The starting design is a nanobody modelled against a methyl-accepting chemotaxis protein from Lysobacter, with its three CDR loops resting on a mostly helical patch. Nothing here was measured: every structure and outcome comes from a structure prediction model.

Target sequence: MNDTATTAPRINAGVKDLHKALIAQQQALVDRLNRVRSSDEADALVREMHEINFRVMTCGSLLFKQTSAQIDTQVESVIAATGDLESAIASATRIAAVIKAASKFLGLVDKVLDKIKLA

Starting nanobody: DVQLVESGGGLVQPGGSLRLSCAASGRTSSIYAMGWFRQAPGKEREFIGAIYILFNFTYYAVSEKGRFTISRDNSKNTLYLQMNSLRPEDTAVYYCAARTGKGKVTREANYAYWGQGTLVTVSS

Co-folded model of the target and the binder:
């Protein structure tokens, strides 16, 4: 008798979607990084990409966390807020505006990640 | 805790090519960026380019000449500098450097770990 357990841990769909959204923003910053004109701009973007990467890793550690419908709704709301960040990454003239938008978005991410950890 | 060892230097004719290697060992998971610098006799050390490790993004000096290419082999923790169309003024000691902190990638003061250097001589 093959007694191999076939029960897989259940992935939280909301956390997975947030994880994918964070990775997508990171890729958008890579594309923006290819257009920088100075080391100062490159350093600033890379520094922000490291901040996003920290939340990607945190999100990855929470993929199997069970959450309430209220938390799930808040996760969806944070994902929906990516539009402002995407616009800034794609079209803001100044790197400072990109950094400000990314930091604001990560503030929202941190609030929801804190709730997921406590669930 | 990071050790860097450069290799691949030597004598090369003008117009020739050379590939330098920098083997990294120790606590390499903490490295934020690795860079190449060079110092010609009697001159200040000069930034050539650097790679941000996590994102594999390469930044070259403002006066990049398109002759030098930085690449990395993750499986070997080895940084490379491919130098083409070499000229006598490229004669220098070439240094590999690594940093664990964040900061401007072009500033040598931000690099905590340095190799001993490898001499490149471009001469007939």
């Amino acid at each position: 008798m093959n007694d191999t357990a076939t029960t897989a841990p259940r992935i939280n769909a909301g956390v997975k979607d947030l994880h994918k959204a964070l990775i997508a923003q990171q890729q958008a910053l890579v594309d923006r990084l290819n257009r920088v004109r100075s080391s100062d701009e490159a350093d600033a973007l890379v520094r922000e990409m490291h901040e996003i990467n920290f939340r990607v890793m945190t999100c990855g550690s929470l993929l199997f966390k069970q959450t309430s419908a209220q938390i799930d709704t808040q996760v969806e709301s944070v994902i929906a807020a990516t539009g402002d960040l995407e616009s800034a990454i794609a079209s803001a003239t100044r790197i400072a505006a990109v950094i400000k938008a990314a930091s604001k978005f990560l503030g929202l991410v941190d609030k929801v990640l804190d709730k997921i950890k406590l669930a | 805790d990071v050790q860097l060892v450069e290799s691949g230097g030597g004598l090369v004719q003008p117009g020739g090519s050379l590939r330098l290697s920098c083997a990294a060992s120790g606590r390499t998971s903490s490295i934020y960026a690795m860079g190449w610098f060079r110092q010609a006799p009697g001159k200040e050390r000069e930034f050539i380019g650097a790679i941000y490790i996590l994102f594999n993004f390469t930044y070259y000096a403002v006066s990049e000449k398109g002759r030098f290419t930085i690449s990395r082999d993750n499986s070997k923790n080895t940084l490379y500098l491919q130098m083409n169309s070499l000229r006598p003024e490229d004669t220098a000691v070439y240094y590999c450097a690594a940093r664990t902190g964040k900061g401007k990638v072009t500033r040598e003061a931000n690099y905590a770990y340095w190799g001993q250097g490898t001499l490149v001589t471009v001469s007939s």

Numbering runs sequentially along each chain and follows no antibody scheme. CDR2 supplies most of the interface. Its Y52, L54, F55 and F57 cover helical target residues including L33, V46, M49 and H50, while Y59 reaches the target's S38 and S39. Y32 of CDR1 also leans on target H50. In CDR3, K102 lies against target R47, K104 pairs with target D40, and the V105 backbone hydrogen-bonds to target D43.

Each candidate is made from, and compared with, the best design so far, called the reference.

## Candidate 1: F55H

Binder F55 nestles among the target's Q26, V46, M49 and H50. What happens when histidine takes its place?

The candidate is less likely to bind, by the model, and is set aside. No reliable pose emerges, so the reason must be inferred: a smaller, more polar ring probably suits the greasy valine and methionine less well.

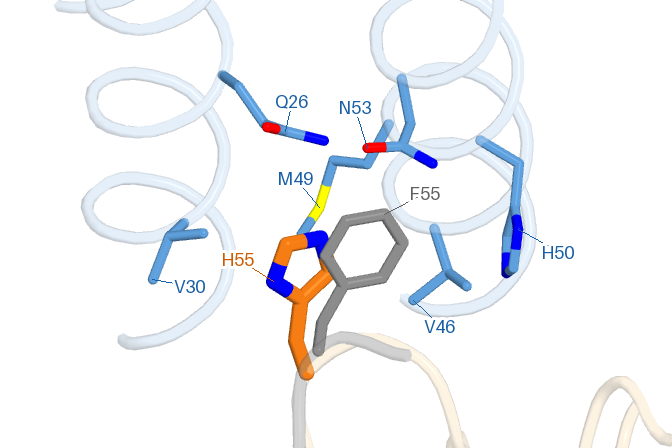
F55H, with the old side chain in gray, the new one in orange, and target residues including Q26, V46, M49 and H50 in blue. Here and below, any dashes link polar atoms that lie close in one sampled model; the text goes by what most predictions agree on, which may be fewer bonds.

## Candidate 2: Y32G+G103F

Binder Y32 rests on target H50, while G103 only grazes target D43. How does Y32G+G103F fare, removing a ring from CDR1 and adding one to CDR3?

The pair is expected to reduce affinity, and the model cannot place the binder with confidence. Lost packing on the histidine or crowding in CDR3 could be responsible, but the two effects cannot be separated.

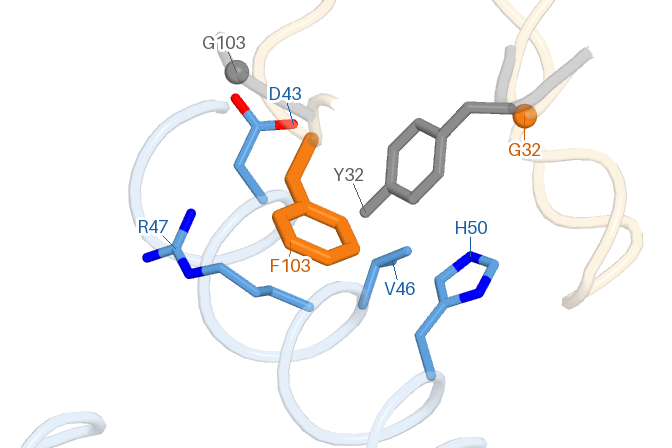
Y32G+G103F laid onto the reference pose, near target D43, V46, R47 and H50.

## Candidate 3: T106P

Binder T106 makes only glancing contact with target S39. What does proline do here?

By the model, binding becomes less likely, and the pose is uncertain. So faint a contact explains little. Proline restricts the backbone and removes its amide hydrogen, which may disturb a CDR3 shape that threonine supports.

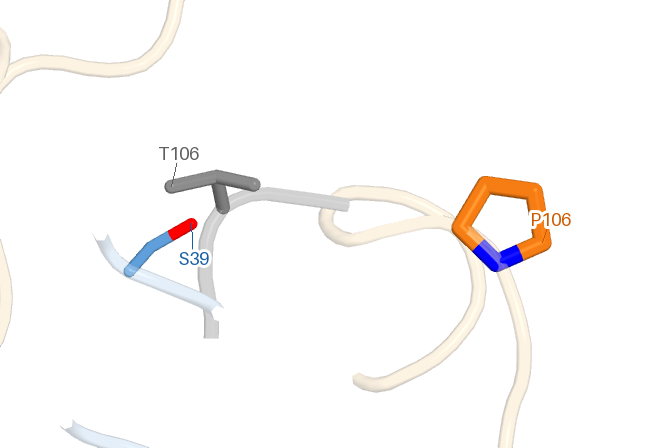
T106P laid onto the reference pose, beside target S39.

## Candidate 4: F55I

Can isoleucine, hydrophobic but branched, stand in for binder F55 against the target's Q26, V46, M49 and H50?

F55I is expected to reduce affinity sharply, and it yields no dependable pose. Taken with the milder loss for histidine, this suggests that the site prefers a side chain that is both flat and nonpolar.

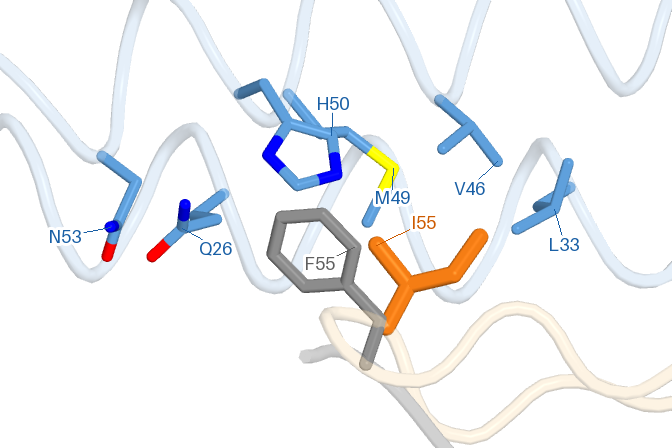
F55I laid onto the reference pose, among target Q26, V46, M49 and H50.

## Candidate 5: K102F+V105I

Binder K102 lies along target R47, and V105 hydrogen-bonds through its backbone to target D43. What comes of making both more hydrophobic with K102F+V105I?

This candidate is more likely to bind, by the model, and becomes the reference. F102 touches both R47 and H50 of the target, while I105 keeps the backbone bond and also presses against D43. Replacing a positive charge beside arginine with a ring that can stack on it plausibly helps, though neither mutation is tested alone.

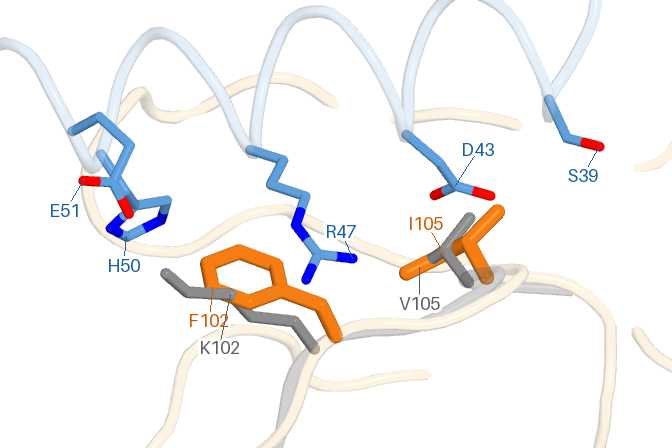
K102F+V105I with target D43, R47 and H50.

## Candidate 6: K104R

Binder K104 forms a salt bridge with target D40. Is arginine, with the same charge, interchangeable with it?

The model makes K104R far less likely to bind and finds no trustworthy pose. Arginine is longer and ends in a broad, flat group, so it may not fit where lysine's compact amine meets the aspartate.

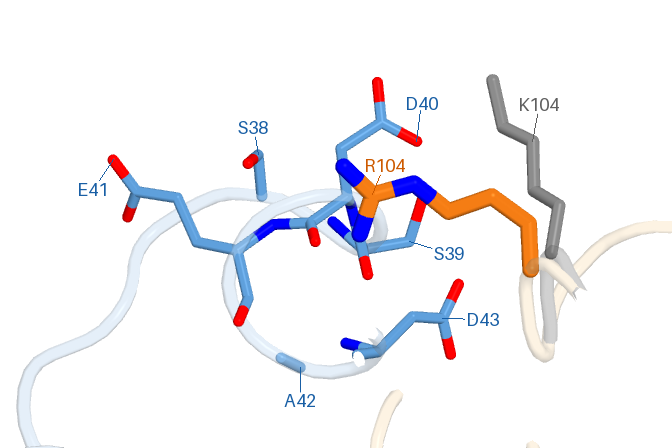
K104R laid onto the reference pose, near target S39, D40 and D43.

## Candidate 7: S29F+L54M

Binder S29 has no consistent contact with the target, whereas L54 sits against target H50 and N53. What does S29F+L54M change?

Predicted affinity stays about the same, so the reference is kept. F29 finds no lasting partner, M54 touches the same residues as leucine, and binder F55 loses contact with target Q26. Methionine seems a passable substitute, at least in this pairing.

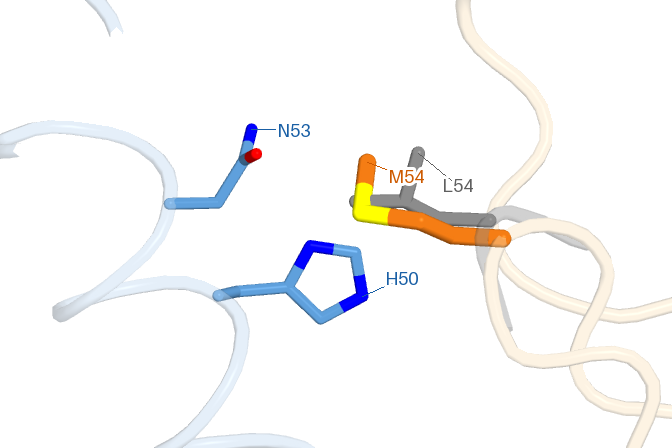
L54M beside target H50 and N53.

## Candidate 8: R99Q

Binder R99 only brushes target D43. What follows when neutral glutamine replaces it?

R99Q is expected to enhance affinity and is carried forward. Q99 itself has no stable target contact, but binder Y52 now packs against target D43 and hydrogen-bonds to its backbone, while binder I105 loses its packing there. The benefit looks indirect, with the smaller residue perhaps letting Y52 settle closer to the helix.

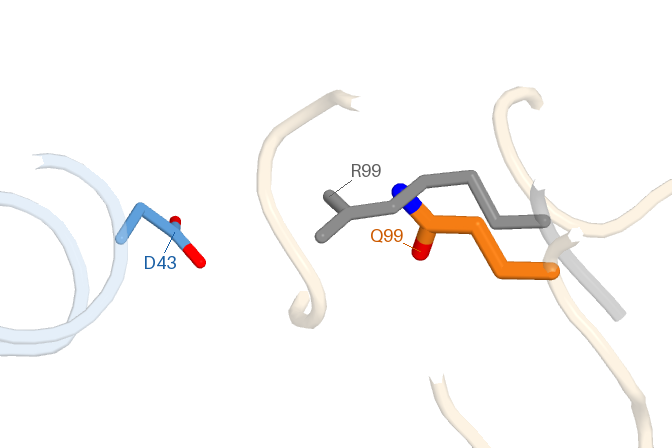
R99Q near target D43.

## Candidate 9: Y32P

In the current reference, binder Y32 covers target V46 and H50. How does the design respond to proline at this position?

Binding becomes far less likely, by the model, with no well-defined pose. Proline cannot supply the ring's broad surface and may also bend CDR1. The earlier candidate containing Y32G is consistent with a need for that ring.

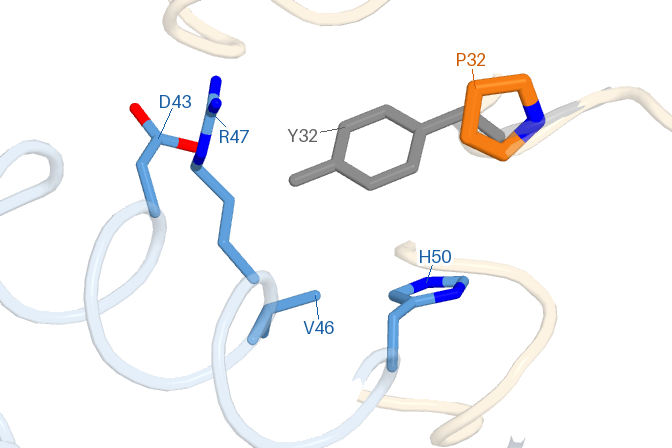
Y32P laid onto the reference pose, facing target V46 and H50.

## Candidate 10: T106G

Binder T106 still just skims target S39. Does it matter if glycine removes the side chain altogether?

T106G is expected to reduce affinity, and G106 makes no persistent target contact. Since both flexible glycine and rigid proline fall short, threonine may serve mainly to hold the loop in shape.

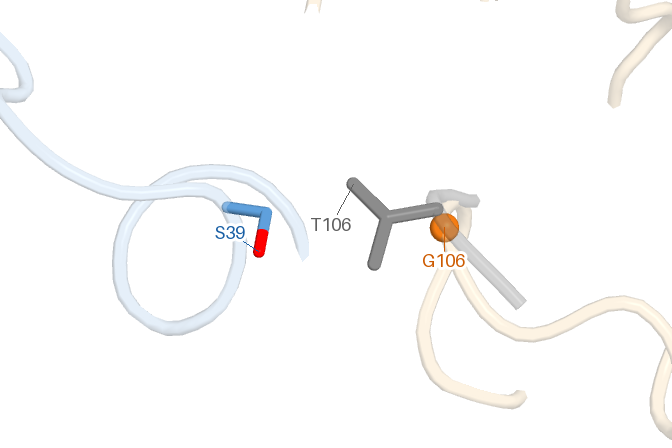
T106G beside target S39.

## Candidate 11: K104R

With Q99 now in the binder, K104 still pairs with target D40. How does K104R fare in this setting?

A large drop in affinity is again expected, and the binder's placement is unresolved. Removing a positive charge elsewhere in CDR3 apparently does not make arginine easier to accommodate.

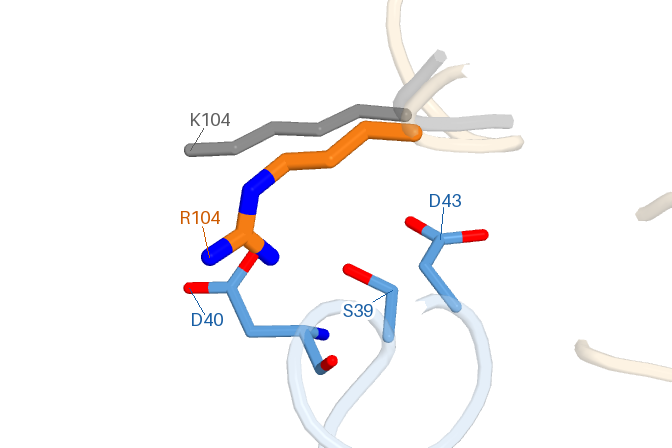
K104R laid onto the reference pose, with target S39, D40 and D43.

## Candidate 12: L54P

Binder L54 lies against target H50 and N53. What is the effect of proline in this part of CDR2?

The candidate is far less likely to bind, by the model. P54 has no steady hold on the target, and the pose shifts. Binder Y59 loses its hydrogen bond to the target's S39 backbone, and binder F102 leaves target H50. Lost leucine packing, perhaps with a distorted loop, appears to unsettle the wider interface.

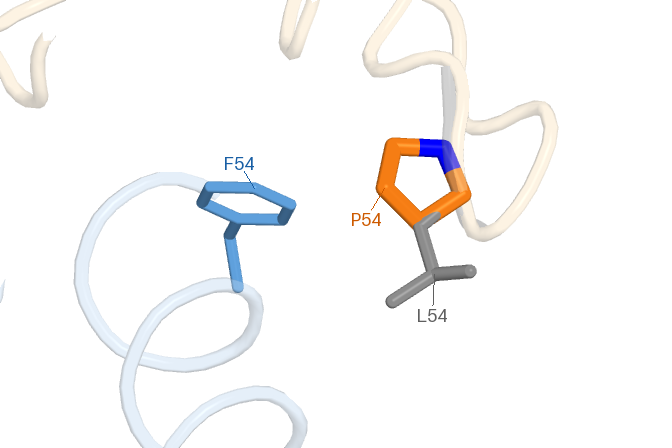
L54P near target F54, with the reference binder laid onto the new pose.

## Candidate 13: F57Y

Binder F57 contacts the target's L33 and V36. What difference does the single added hydroxyl of F57Y make?

It is expected to reduce affinity greatly. The binder shifts, and Y57 instead hydrogen-bonds to target H50 and N53 and rests against target H50 and M57. A hydroxyl is probably costly to bury beside leucine and valine. New hydrogen bonds in a displaced pose need not mean a better design.

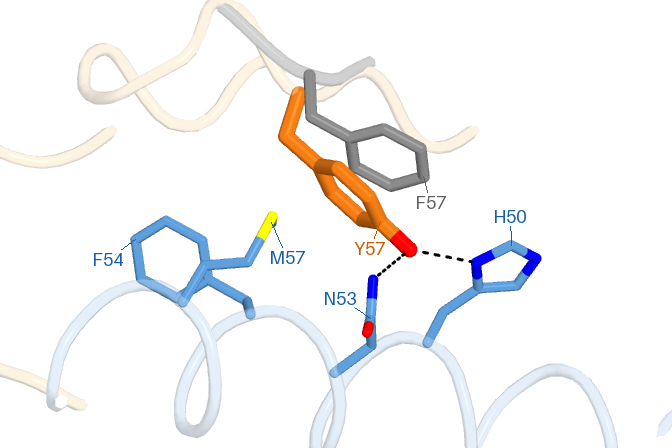
F57Y with target H50, N53, F54 and M57, the reference binder laid onto the new pose.

## Candidate 14: L54M+T106G

Binder L54 meets target H50 and N53, and T106 lightly touches target S39. How do L54M and T106G behave together?

The model rates the combination less likely to bind. M54 preserves leucine's contacts, G106 has no regular partner, and binder I105 regains packing on target D43. T106G is the likelier cause, since it also lowered predicted affinity alone.

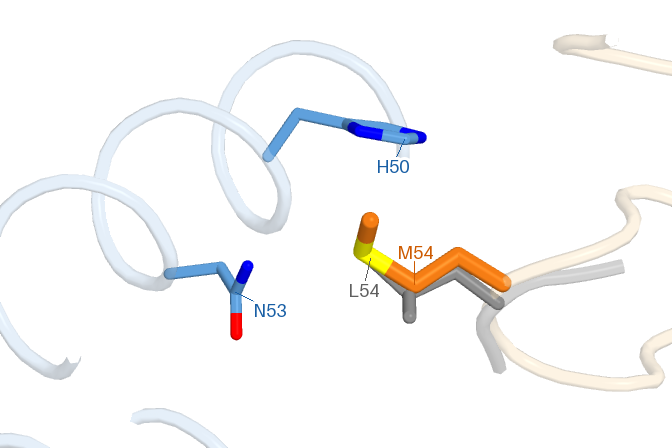
L54M next to target H50 and N53.

## Candidate 15: Y59W

Binder Y59 lies over target S38 and S39 and hydrogen-bonds to the S39 backbone. What happens with the larger ring system of tryptophan?

Y59W is expected to enhance affinity, and this candidate becomes the reference. W59 gives up the hydrogen bond but stays against both serines and reaches target V36. Broader coverage of the target's loop seems to outweigh the lost polar contact.

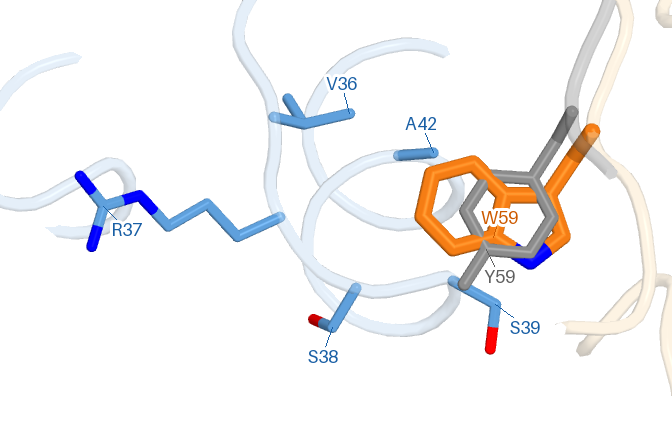
Y59W with target V36, R37, S38, S39 and A42.

## Candidate 16: K104R

Binder W59 now sits by the target residues just before D40, the salt-bridge partner of binder K104. What does K104R do on this background?

Once more the candidate is far less likely to bind, by the model, and no convincing pose is found. The same result on three references suggests that the preference for lysine arises from local geometry.

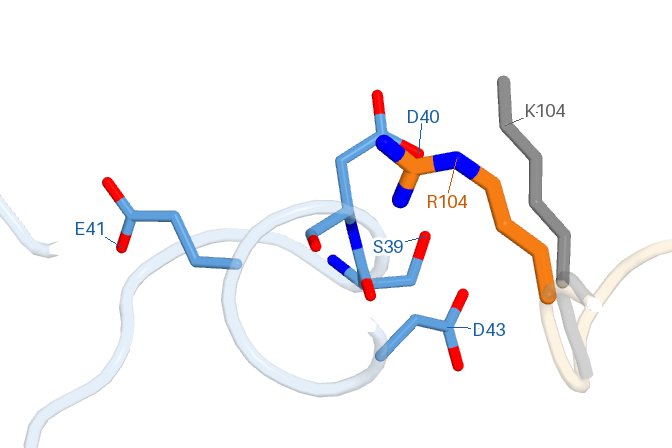
K104R laid onto the reference pose, beside target S39, D40, E41 and D43.

## Candidate 17: K104R+A109S

Binder A109 makes no sustained target contact, while K104 bridges to target D40. What results from changing both with K104R+A109S?

Expected affinity falls steeply, and the pose cannot be assigned with confidence. This resembles K104R alone, so serine shows no sign of compensating, although its own effect is unknown.

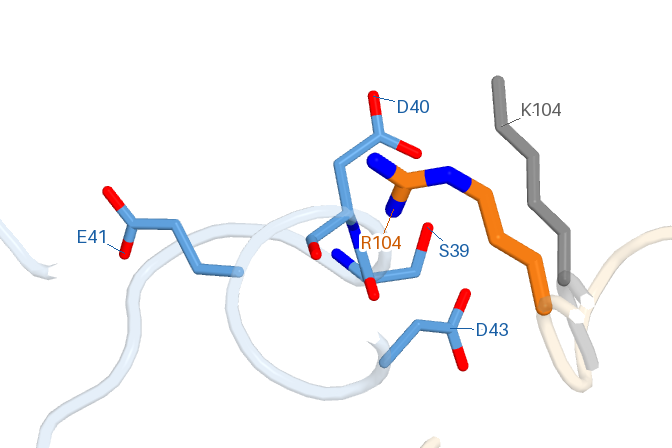
K104R from this pair laid onto the reference pose, near target S39, D40, E41 and D43.

## Candidate 18: L54M+K104R

Binder L54 touches target H50 and N53, and K104 pairs with target D40 across the site. How does the chemically conservative pair L54M+K104R fare?

It is far less likely to bind, by the model, and the reference stands. The binder adopts a different pose, with M54 against target S61. R104 forms salt bridges with target E48 and E51, leans on E51 and hydrogen-bonds to target S103. The move fits the idea that arginine is poorly suited to the original site.

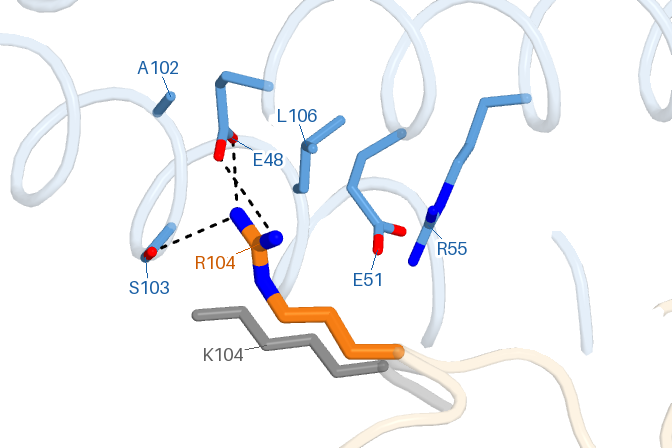
K104R near target E48, E51 and S103, with the reference binder laid onto the new pose.

## The resulting design

The best design is candidate 15, which carries R99Q+K102F+V105I+Y59W. By the model, it is far more likely to bind than the starting nanobody, and its interface is predicted with confidence.

Final nanobody: DVQLVESGGGLVQPGGSLRLSCAASGRTSSIYAMGWFRQAPGKEREFIGAIYILFNFTWYAVSEKGRFTISRDNSKNTLYLQMNSLRPEDTAVYYCAAQTGFGKITREANYAYWGQGTLVTVSS

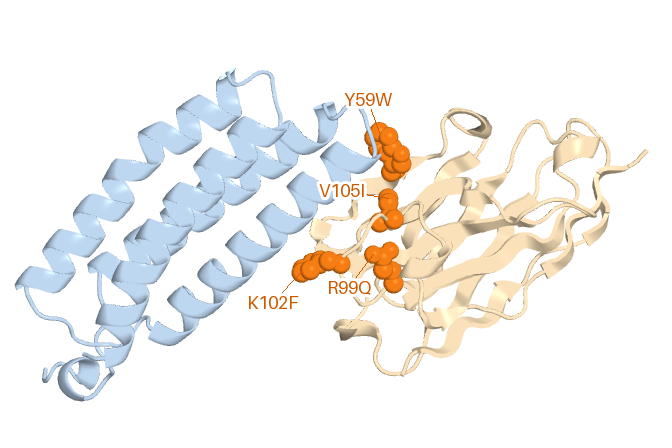
The whole final complex, with the target in pale blue, the binder in pale orange and the side chains that differ from the start as orange spheres.

The predictions favor a largely aromatic binder surface over this target's helices. At its center, binder F55 needs a flat, nonpolar ring against target Q26, V46, M49 and H50. Binder Y32, L54 and F102 surround the same histidine with rings and an aliphatic side chain, and F102 also covers target R47, though it was only tested together with I105. Binder Y52 packs against and hydrogen-bonds to target D43, making fuller contact when binder position 99 is glutamine.

Toward the target's loop, the model prefers phenylalanine at binder position 57 beside target L33, tryptophan at 59 across target V36, S38 and S39, and lysine at 104 opposite target D40. It also favors keeping binder T106, despite its slight contact. The binder changes to avoid are arginine at 104, a hydroxyl on the ring at 57, histidine or isoleucine at 55, glycine at 106, and proline at 32, 54 or 106.